Side-chain edits in a nanobody designed against a bacterial lipoyl-binding domain

A strand glutamate, followed directly by a run of hydrophobic residues, marks the site addressed here on a bacterial lipoyl-binding domain-containing protein. All structures and binding effects described below are inferred by computation, not observed.

Target sequence: MRSTLKMPKVGDAVDEVVISEIQASIGAKITEGQTLFTVETDKTQVEVPAPFAGTVIEILIAVGDDVRTGAPTLVLEV

Starting nanobody: EVQLQASGGGFVQPGGSLRLSCAASGSIFRTYAMGWFRQAPGKEREFVSAIGASEGGTSYYADSVKGRFTISRDNSKNTVYLQMNSLRAEDTATYYCAPGMYGSGRRSRAYWGQGTQVTVSS

Predicted complex (target, then binder):
């Protein structure tokens, strides 16, 4: 089963973030809570964890992208 | 630092077709979905299409090109293609390829290269 992970709401006043790092790799098996990518807001960086275990199938983001809350980021196979 | 170079642009009449190509290093190609973007003079860059890195990867299209454009990839050549059919004047733009679906924001300009010009005019 493939699941498209959406950009979470990282803060109440934050509607858009910048991708500062992508720790996930195509084909990697990841566990719940493992950092998938790191985002940057105006004042801080936030690590985005996997909400469940799976295998990374697609990476739809690239470092430096501006991504809105709710937009697709990765695709996992669970 | 790796730059992506789009090619295959040209001058065509409305209703015509072009195929764009973008080759990248193997590491980028294996890692990311590959995207096509365009920018007309005086306008913001916009998403056109993207295709996932995995075999059988999902294809994504902007509503304005859905049904007219087809994205594909050839992993043996590390190349993504954009087949553009039924071209219209509003498709006139410089076309770029880049990893991901969102294009470069504040930090990713290194991927884009010069782009390739597509001009649709009678």

Numbering is sequential along each chain and follows no antibody scheme. Initially, the binder's CDR2 hydrogen-bonds to that glutamate, target Glu58, while CDR1 meets target Ile59, Leu60 and Ala62, and CDR3 extends across Leu60 to Pro72. Edited residues always belong to the binder. Each candidate is compared with the parent sequence, the best design up to that point.

The first candidate carries Tyr32→Ser/Met101→Ile/Tyr102→Ser. In CDR1, Tyr32 rests on target Ile59 and Ala62. In CDR3, Met101 covers target Leu60 and pairs with its backbone, while Tyr102 lies against target Ile61, Asp65, Val67, Ala71 and Pro72, hydrogen-bonding to the Pro72 backbone. Predicted association is disfavored relative to the parent sequence. No reliable pose emerges, plausibly because serine cannot replace the broad surface of Tyr102, although the edits are not separable.

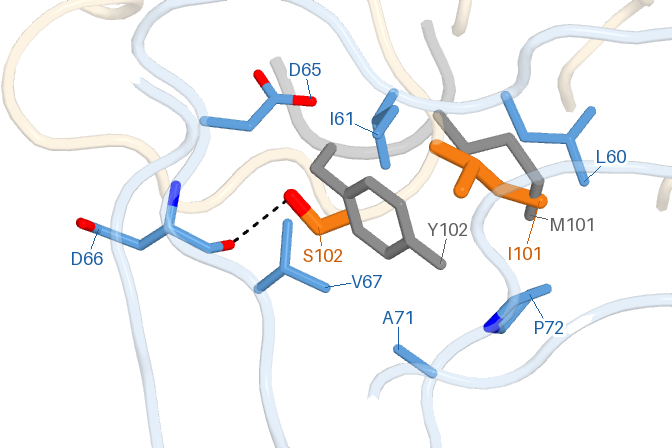
Tyr102→Ser/Met101→Ile near target Leu60, Ile61, Val67 and Pro72, with old side chains gray, new ones orange and target residues blue. Each close-up shows one of several predicted models, with close polar atoms joined by dashes; the discussion ignores those that don't recur across predictions.

Gly103→Pro/Arg106→Lys alters CDR3, where Gly103 grazes target Asp65 and Arg106 forms a salt bridge with target Asp66. The pair leaves predicted binding about unchanged and is not retained. Pro103 has no lasting contact, Lys106 only brushes Asp66, and binder Tyr32 and Pro99 lose their packing with target Ala62. The salt bridge therefore seems dispensable.

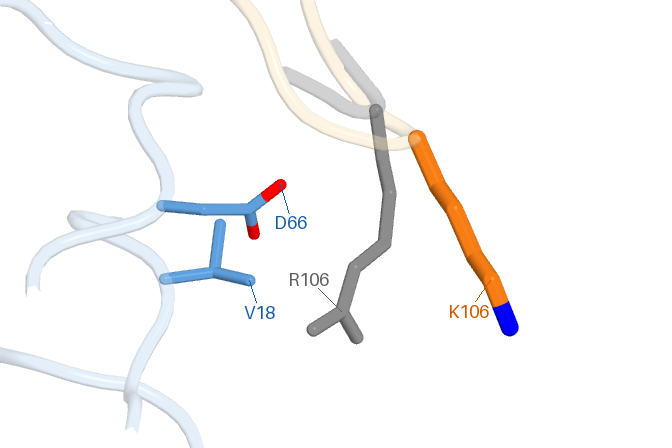
Arg106→Lys with target Val18 and Asp66.

Ser54→His/Gly100→Glu/Arg107→Leu spans CDR2 and CDR3. Ser54 hydrogen-bonds to target Glu58, Gly100 skims target Leu60 and Ile61, and Arg107 pairs with target Glu40 while resting on Gly64. Against the parent sequence, this candidate likely loses by a wide margin in predicted binding. Its placement is uncertain. Possible causes include losing the serine's hydrogen bond and placing a carboxylate beside hydrophobic residues.

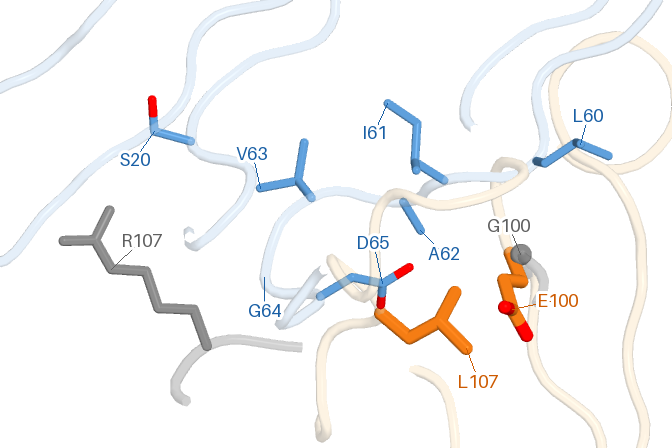
Arg107→Leu/Gly100→Glu, overlaid on the parent's pose, near target Ser20 and Leu60 through Asp65.

In Gly52→Arg/Ser104→Leu, the original residues make only marginal contact, CDR2 Gly52 with target Glu58 and CDR3 Ser104 with target Asp65. Predicted affinity decreases sharply, and no dependable complex is obtained. Arginine could in principle pair with Glu58, but either enlarged side chain may lack room.

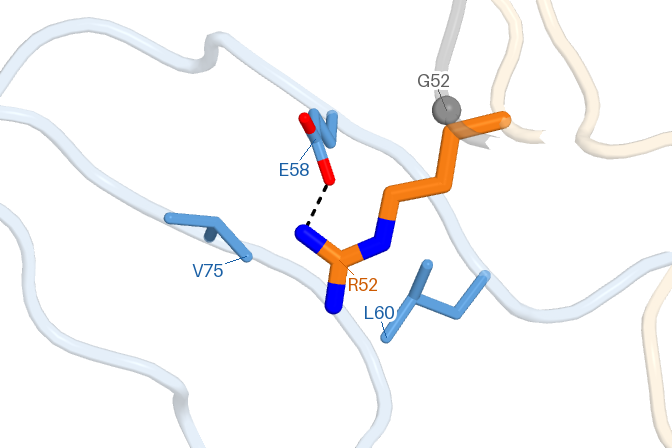
Gly52→Arg with target Glu58, Leu60 and Val75.

Ala33→Gly/Gly52→Phe/Ser108→Gln again replaces the glycine beside target Glu58. CDR1 Ala33 pairs backbones with target Ile59 and contacts Leu60, while CDR3 Ser108 skirts target Val63 through Asp65. Computed association is strongly disfavored, and the pose is unresolved. Glycine removes the methyl group facing Leu60 and may loosen the backbone pairing, while Phe52 could crowd the strand.

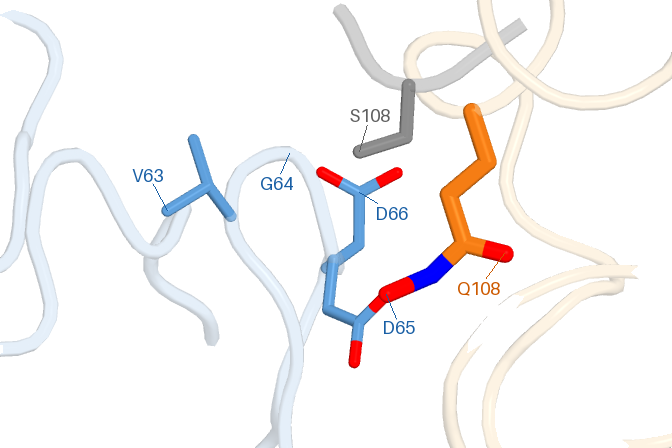
Ser108→Gln near target Val63 through Asp66.

Gly57→Ala/Ser108→Asp changes peripheral residues, CDR2 Gly57 lightly touching target Glu58 and Ser108 bordering target Val63 through Asp65. These edits leave modelled binding essentially unchanged and are set aside. Ala57 keeps the light contact, whereas Asp108 has no consistent partner. Binder Arg107 loses its salt bridge with target Glu40, suggesting that this ion pair also contributes little.

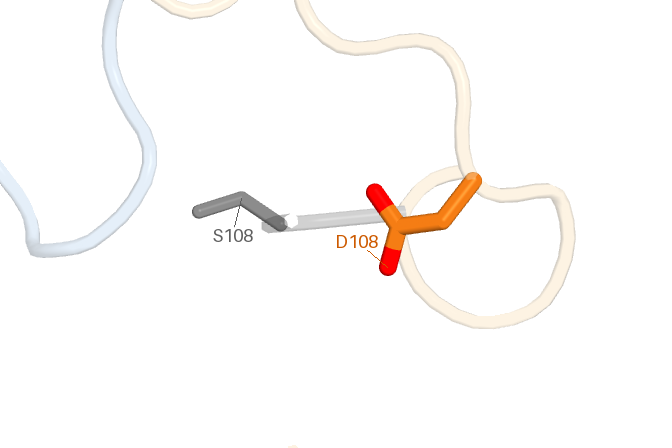
Ser108→Asp, with the parent overlaid on the new pose and no target residue near enough to draw.

Thr31→Val/Gly52→His/Gly103→Asn involves all three CDRs. Thr31 brushes target Ile26 and Ile59, and the glycines graze target Glu58 and Asp65, respectively. The candidate is predicted to lose on binding, and no trustworthy orientation is found. Arginine, phenylalanine and histidine at position 52 all accompany losses, which suggests limited space, though none is tested alone.

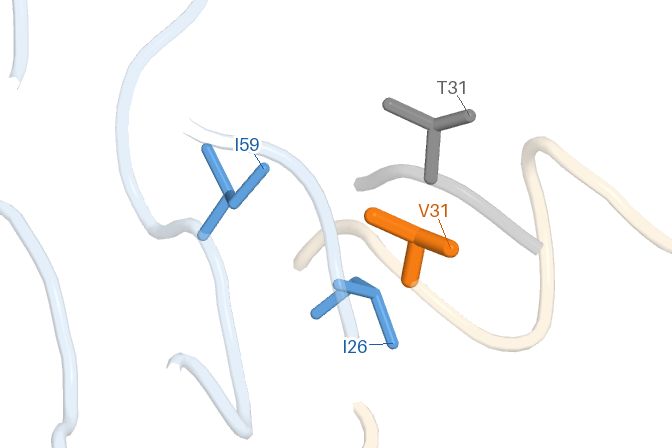
Thr31→Val with target Ile26 and Ile59.

Pro99→Leu/Gly105→Leu modifies CDR3, where Pro99 sits against target Ala62 and Gly105 lies at the fringe of target Gly64 and Asp66. Expected affinity decreases, and the complex is poorly defined. Proline restricts a backbone and glycine permits unusual turns, so replacing them may disturb the loop's shape.

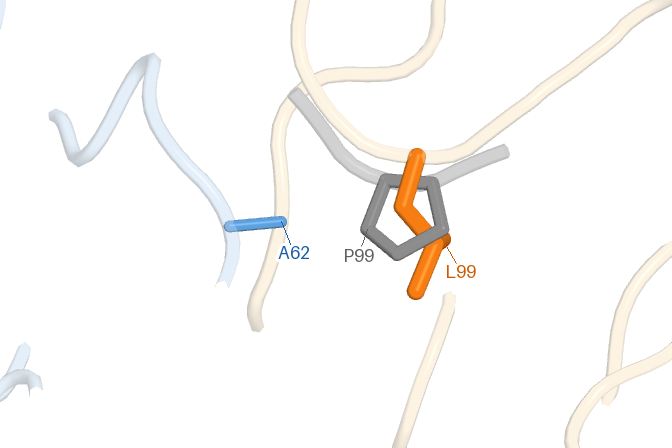
Pro99→Leu with target Ala62.

Tyr32→Val/Thr58→Ile replaces the tyrosine lying on target Ile59 and Ala62 and a CDR2 threonine that scarcely reaches target Glu58. Predicted association is favored, and this candidate becomes the parent sequence. Val32 keeps the Ile59 contact, while binder Ile58 lies against Glu58 and hydrogen-bonds to it through its backbone. Binder Ser54 gains a bond to the target Ile57 backbone, and Arg107 loses its salt bridge. Closer seating of CDR2 may explain the gain, but neither edit is isolated.

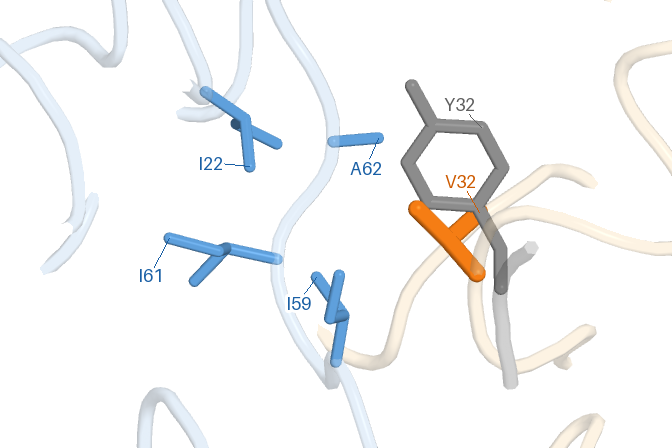
Tyr32→Val with target Ile22, Ile59, Ile61 and Ala62.

Gly105→Ala/Arg107→His acts where Gly105 now has no persistent contact and Arg107 only skims target Val18 and Gly64. The edits leave computed binding about the same and are not kept. Ala105 finds no steady partner, while His107 rests on Gly64 and hydrogen-bonds to the target Val63 backbone. Binder Tyr102 loses its packing with target Pro72, perhaps offsetting those additions.

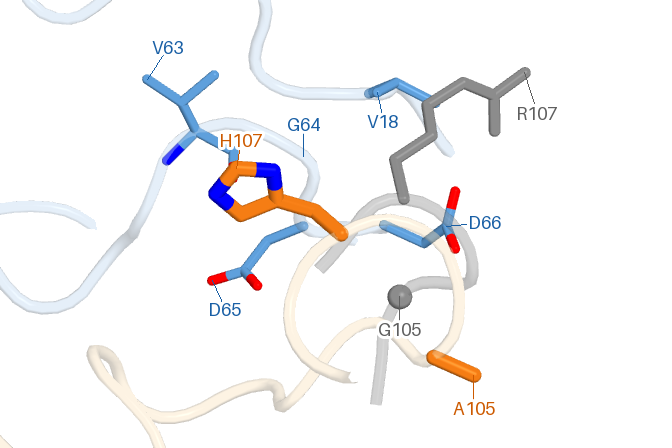
Arg107→His/Gly105→Ala near target Val18 and Val63 through Asp66.

Arg30→Leu/Val32→Leu/Arg107→Thr replaces the valine on target Ile59 and two lightly engaged arginines, CDR1 Arg30 near target Ile26 and Arg107 near target Val18 and Gly64. In predicted binding, it likely loses to the parent sequence. Thr107 contacts Gly64, but neither leucine holds a contact, and binder Ile58 no longer packs against target Glu58. Since tyrosine also reaches Ile59, leucine's shape may matter more than its size.

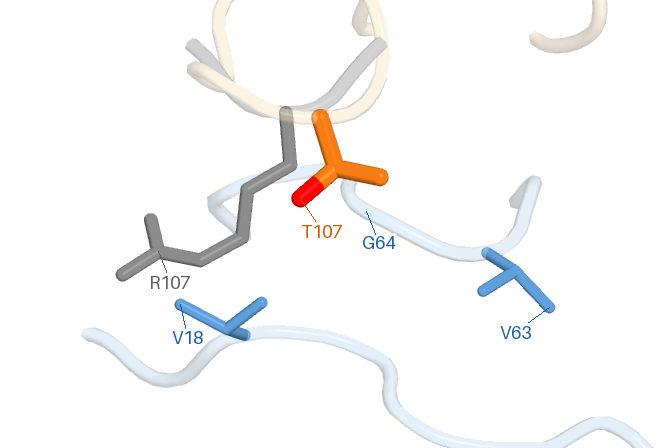
Arg107→Thr with target Val18, Val63 and Gly64.

Thr31→Asn/Val32→Leu/Gly103→Asp changes the same valine on target Ile59, together with Thr31, near target Ile26 and Ile59, and Gly103, near target Asp65. Modelled affinity decreases. Asn31 only brushes Ile26, Asp103 approaches the like-charged target Asp66, and Leu32 is again disengaged. Binder Ala33 loses its backbone bond to Ile59, and Ile58 its packing with target Glu58. The recurring pattern suggests that Leu32 unsettles contact along the strand.

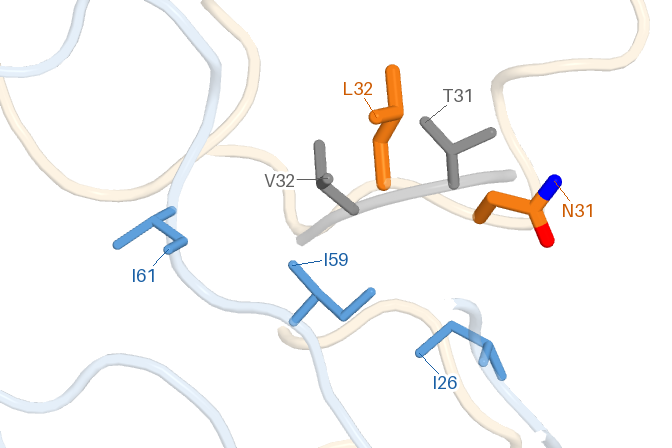
Val32→Leu/Thr31→Asn with target Ile26, Ile59 and Ile61.

In Ala53→Ser/Gly57→Pro/Ser108→Thr, the CDR2 alanine bonds through its backbone to target Glu58, the glycine grazes Glu58, and the serine borders target Gly64 and Asp65. Computed association is favored, making this the new parent sequence. Ser53 keeps the bond, and Pro57 and Thr108 remain marginal. Binder Ser54 loses its bond to target Ile57, and Tyr102 its packing with target Pro72. The contacts do not explain the gain, though proline may stiffen CDR2.

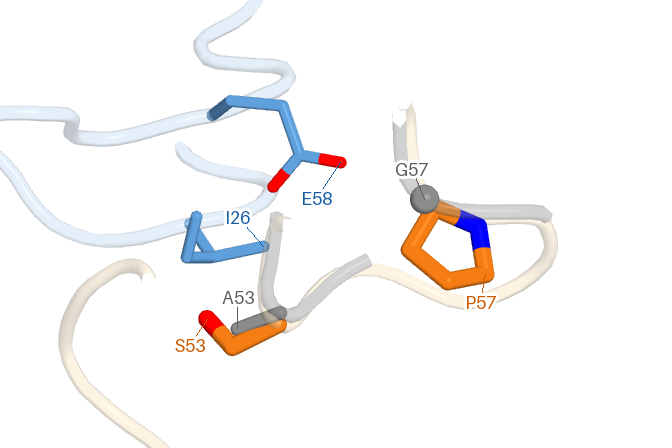
Ala53→Ser/Gly57→Pro with target Ile26 and Glu58.

Thr31→Asp/Met101→Lys places charges where Thr31 skims target Ile26 and Ile59 and Met101 both covers target Leu60 and pairs with its backbone. This greatly weakens predicted binding. Asp31 still brushes both isoleucines, and Lys101 keeps the backbone bond but loses the packing. Both charges probably suit these hydrophobic surroundings poorly.

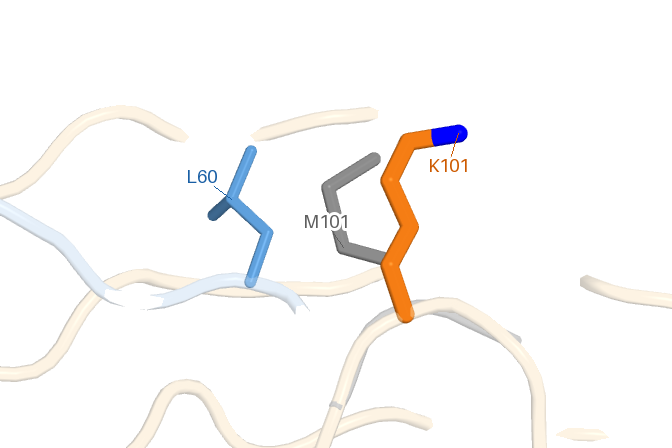
Met101→Lys with target Leu60.

Pro57→Asn/Tyr102→Met replaces the proline beside target Glu58 and the tyrosine that spans target Ile61, Asp65, Val67 and Ala71 and bonds to the Pro72 backbone. The candidate is predicted to lose heavily, and its position on the target is indeterminate. Methionine offers neither a flat ring nor a hydroxyl, and any stiffening from proline is also lost.

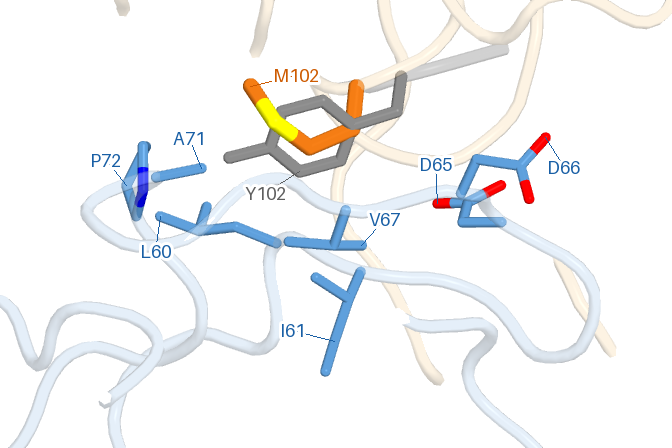
Tyr102→Met near target Ile61, Asp65, Val67, Ala71 and Pro72.

Gly56→Asp/Ser104→Gly changes a CDR2 glycine without steady contacts and a serine lightly touching target Gly64 through Asp66. Predicted affinity increases, and both edits enter the parent sequence. Asp56 just reaches target Arg2 and Glu58. The Gly104 backbone hydrogen-bonds to target Asp65, and binder Gly105 now pairs backbones with target Gly64. Glycine may let CDR3 turn closer to the target, though Asp56 could also contribute.

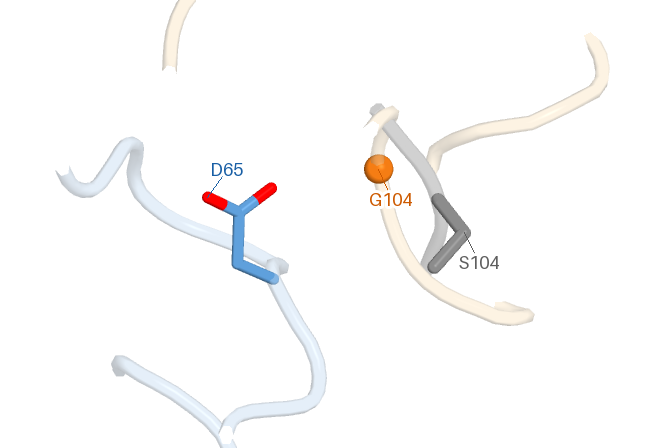
Ser104→Gly with target Asp65.

Pro99→Phe/Tyr102→Phe/Arg107→Tyr alters the proline on target Ala62, the tyrosine bonded to the target Pro72 backbone, and the arginine, by now paired again with target Glu40. Modelled association is strongly disfavored. Phe102 keeps all the tyrosine's packing but lacks its hydrogen bond, and Phe99 only grazes Ala62 and target Asp65. Tyr107 trades the salt bridge for target Val18, and binder Ser54 gains contact with target Ile57. The missing hydroxyl and proline are plausible causes, since the salt bridge earlier appears expendable.

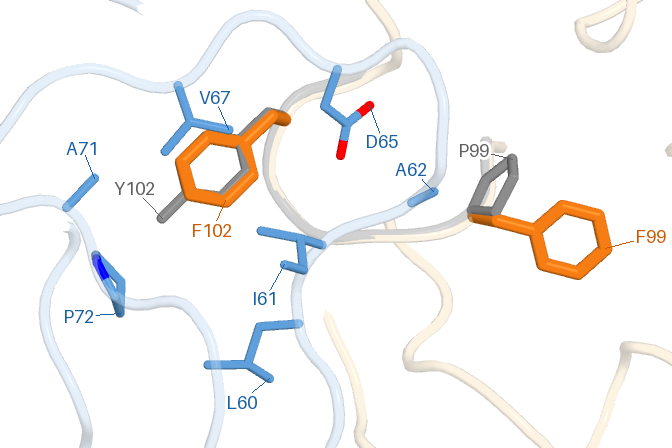
Tyr102→Phe/Pro99→Phe near target Ile61, Ala62, Val67 and Pro72.

Val32→Asp/Arg106→His replaces the valine against target Ile59 and an arginine now only brushing target Asp66. The pair greatly weakens expected binding. Neither new residue maintains a contact, and the binder Ser54 backbone loses its bond to target Glu58. A carboxylate facing isoleucine would be costly to strip of water, making Asp32 the likelier cause.

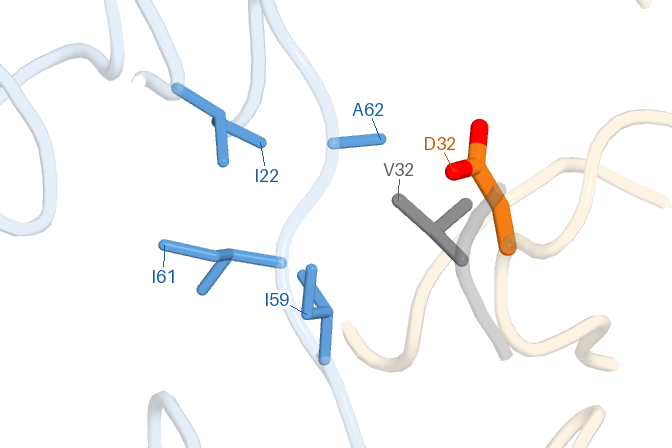
Val32→Asp with target Ile22, Ile59, Ile61 and Ala62.

The best design overall combines Tyr32→Val/Thr58→Ile, Ala53→Ser/Gly57→Pro/Ser108→Thr and Gly56→Asp/Ser104→Gly. It is predicted to bind far better than the start, with moderate confidence in the modelled interface.

Final nanobody: EVQLQASGGGFVQPGGSLRLSCAASGSIFRTVAMGWFRQAPGKEREFVSAIGSSEDPISYYADSVKGRFTISRDNSKNTVYLQMNSLRAEDTATYYCAPGMYGGGRRTRAYWGQGTQVTVSS

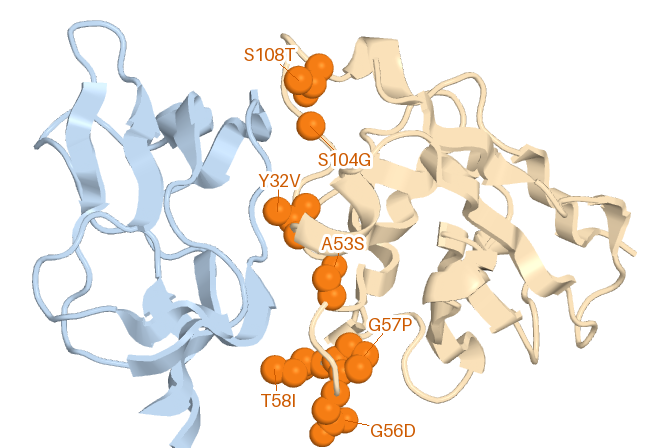
The final complex, with the target pale blue, the binder pale orange and side chains differing from the start as orange spheres.

Although edits are only tested in groups, the predictions favor a binder that follows the target from Glu58 to Asp65 with backbone hydrogen bonds and fitted nonpolar side chains. Target Glu58 takes hydrogen bonds from binder Ser53, Ser54 and Ile58, the last also contacting target Val75. Target Ile59 suits a compact valine at binder position 32 and backbone pairing with Ala33, while target Leu60 is covered by binder Ala33, Met101 and framework Tyr60. The target patch around Ile61, Val67 and Pro72 favors both the ring and hydroxyl of binder Tyr102. Binder Pro99 fits against target Ala62, and glycines at 104 and 105 bring the CDR3 backbone to target Asp65 and Gly64.

Salt bridges from binder positions 106 and 107 appear secondary. The predictions argue against bulk at binder position 52, leucine or aspartate at 32, charges facing target Ile59 and Leu60, and replacement of binder Pro99 or Tyr102.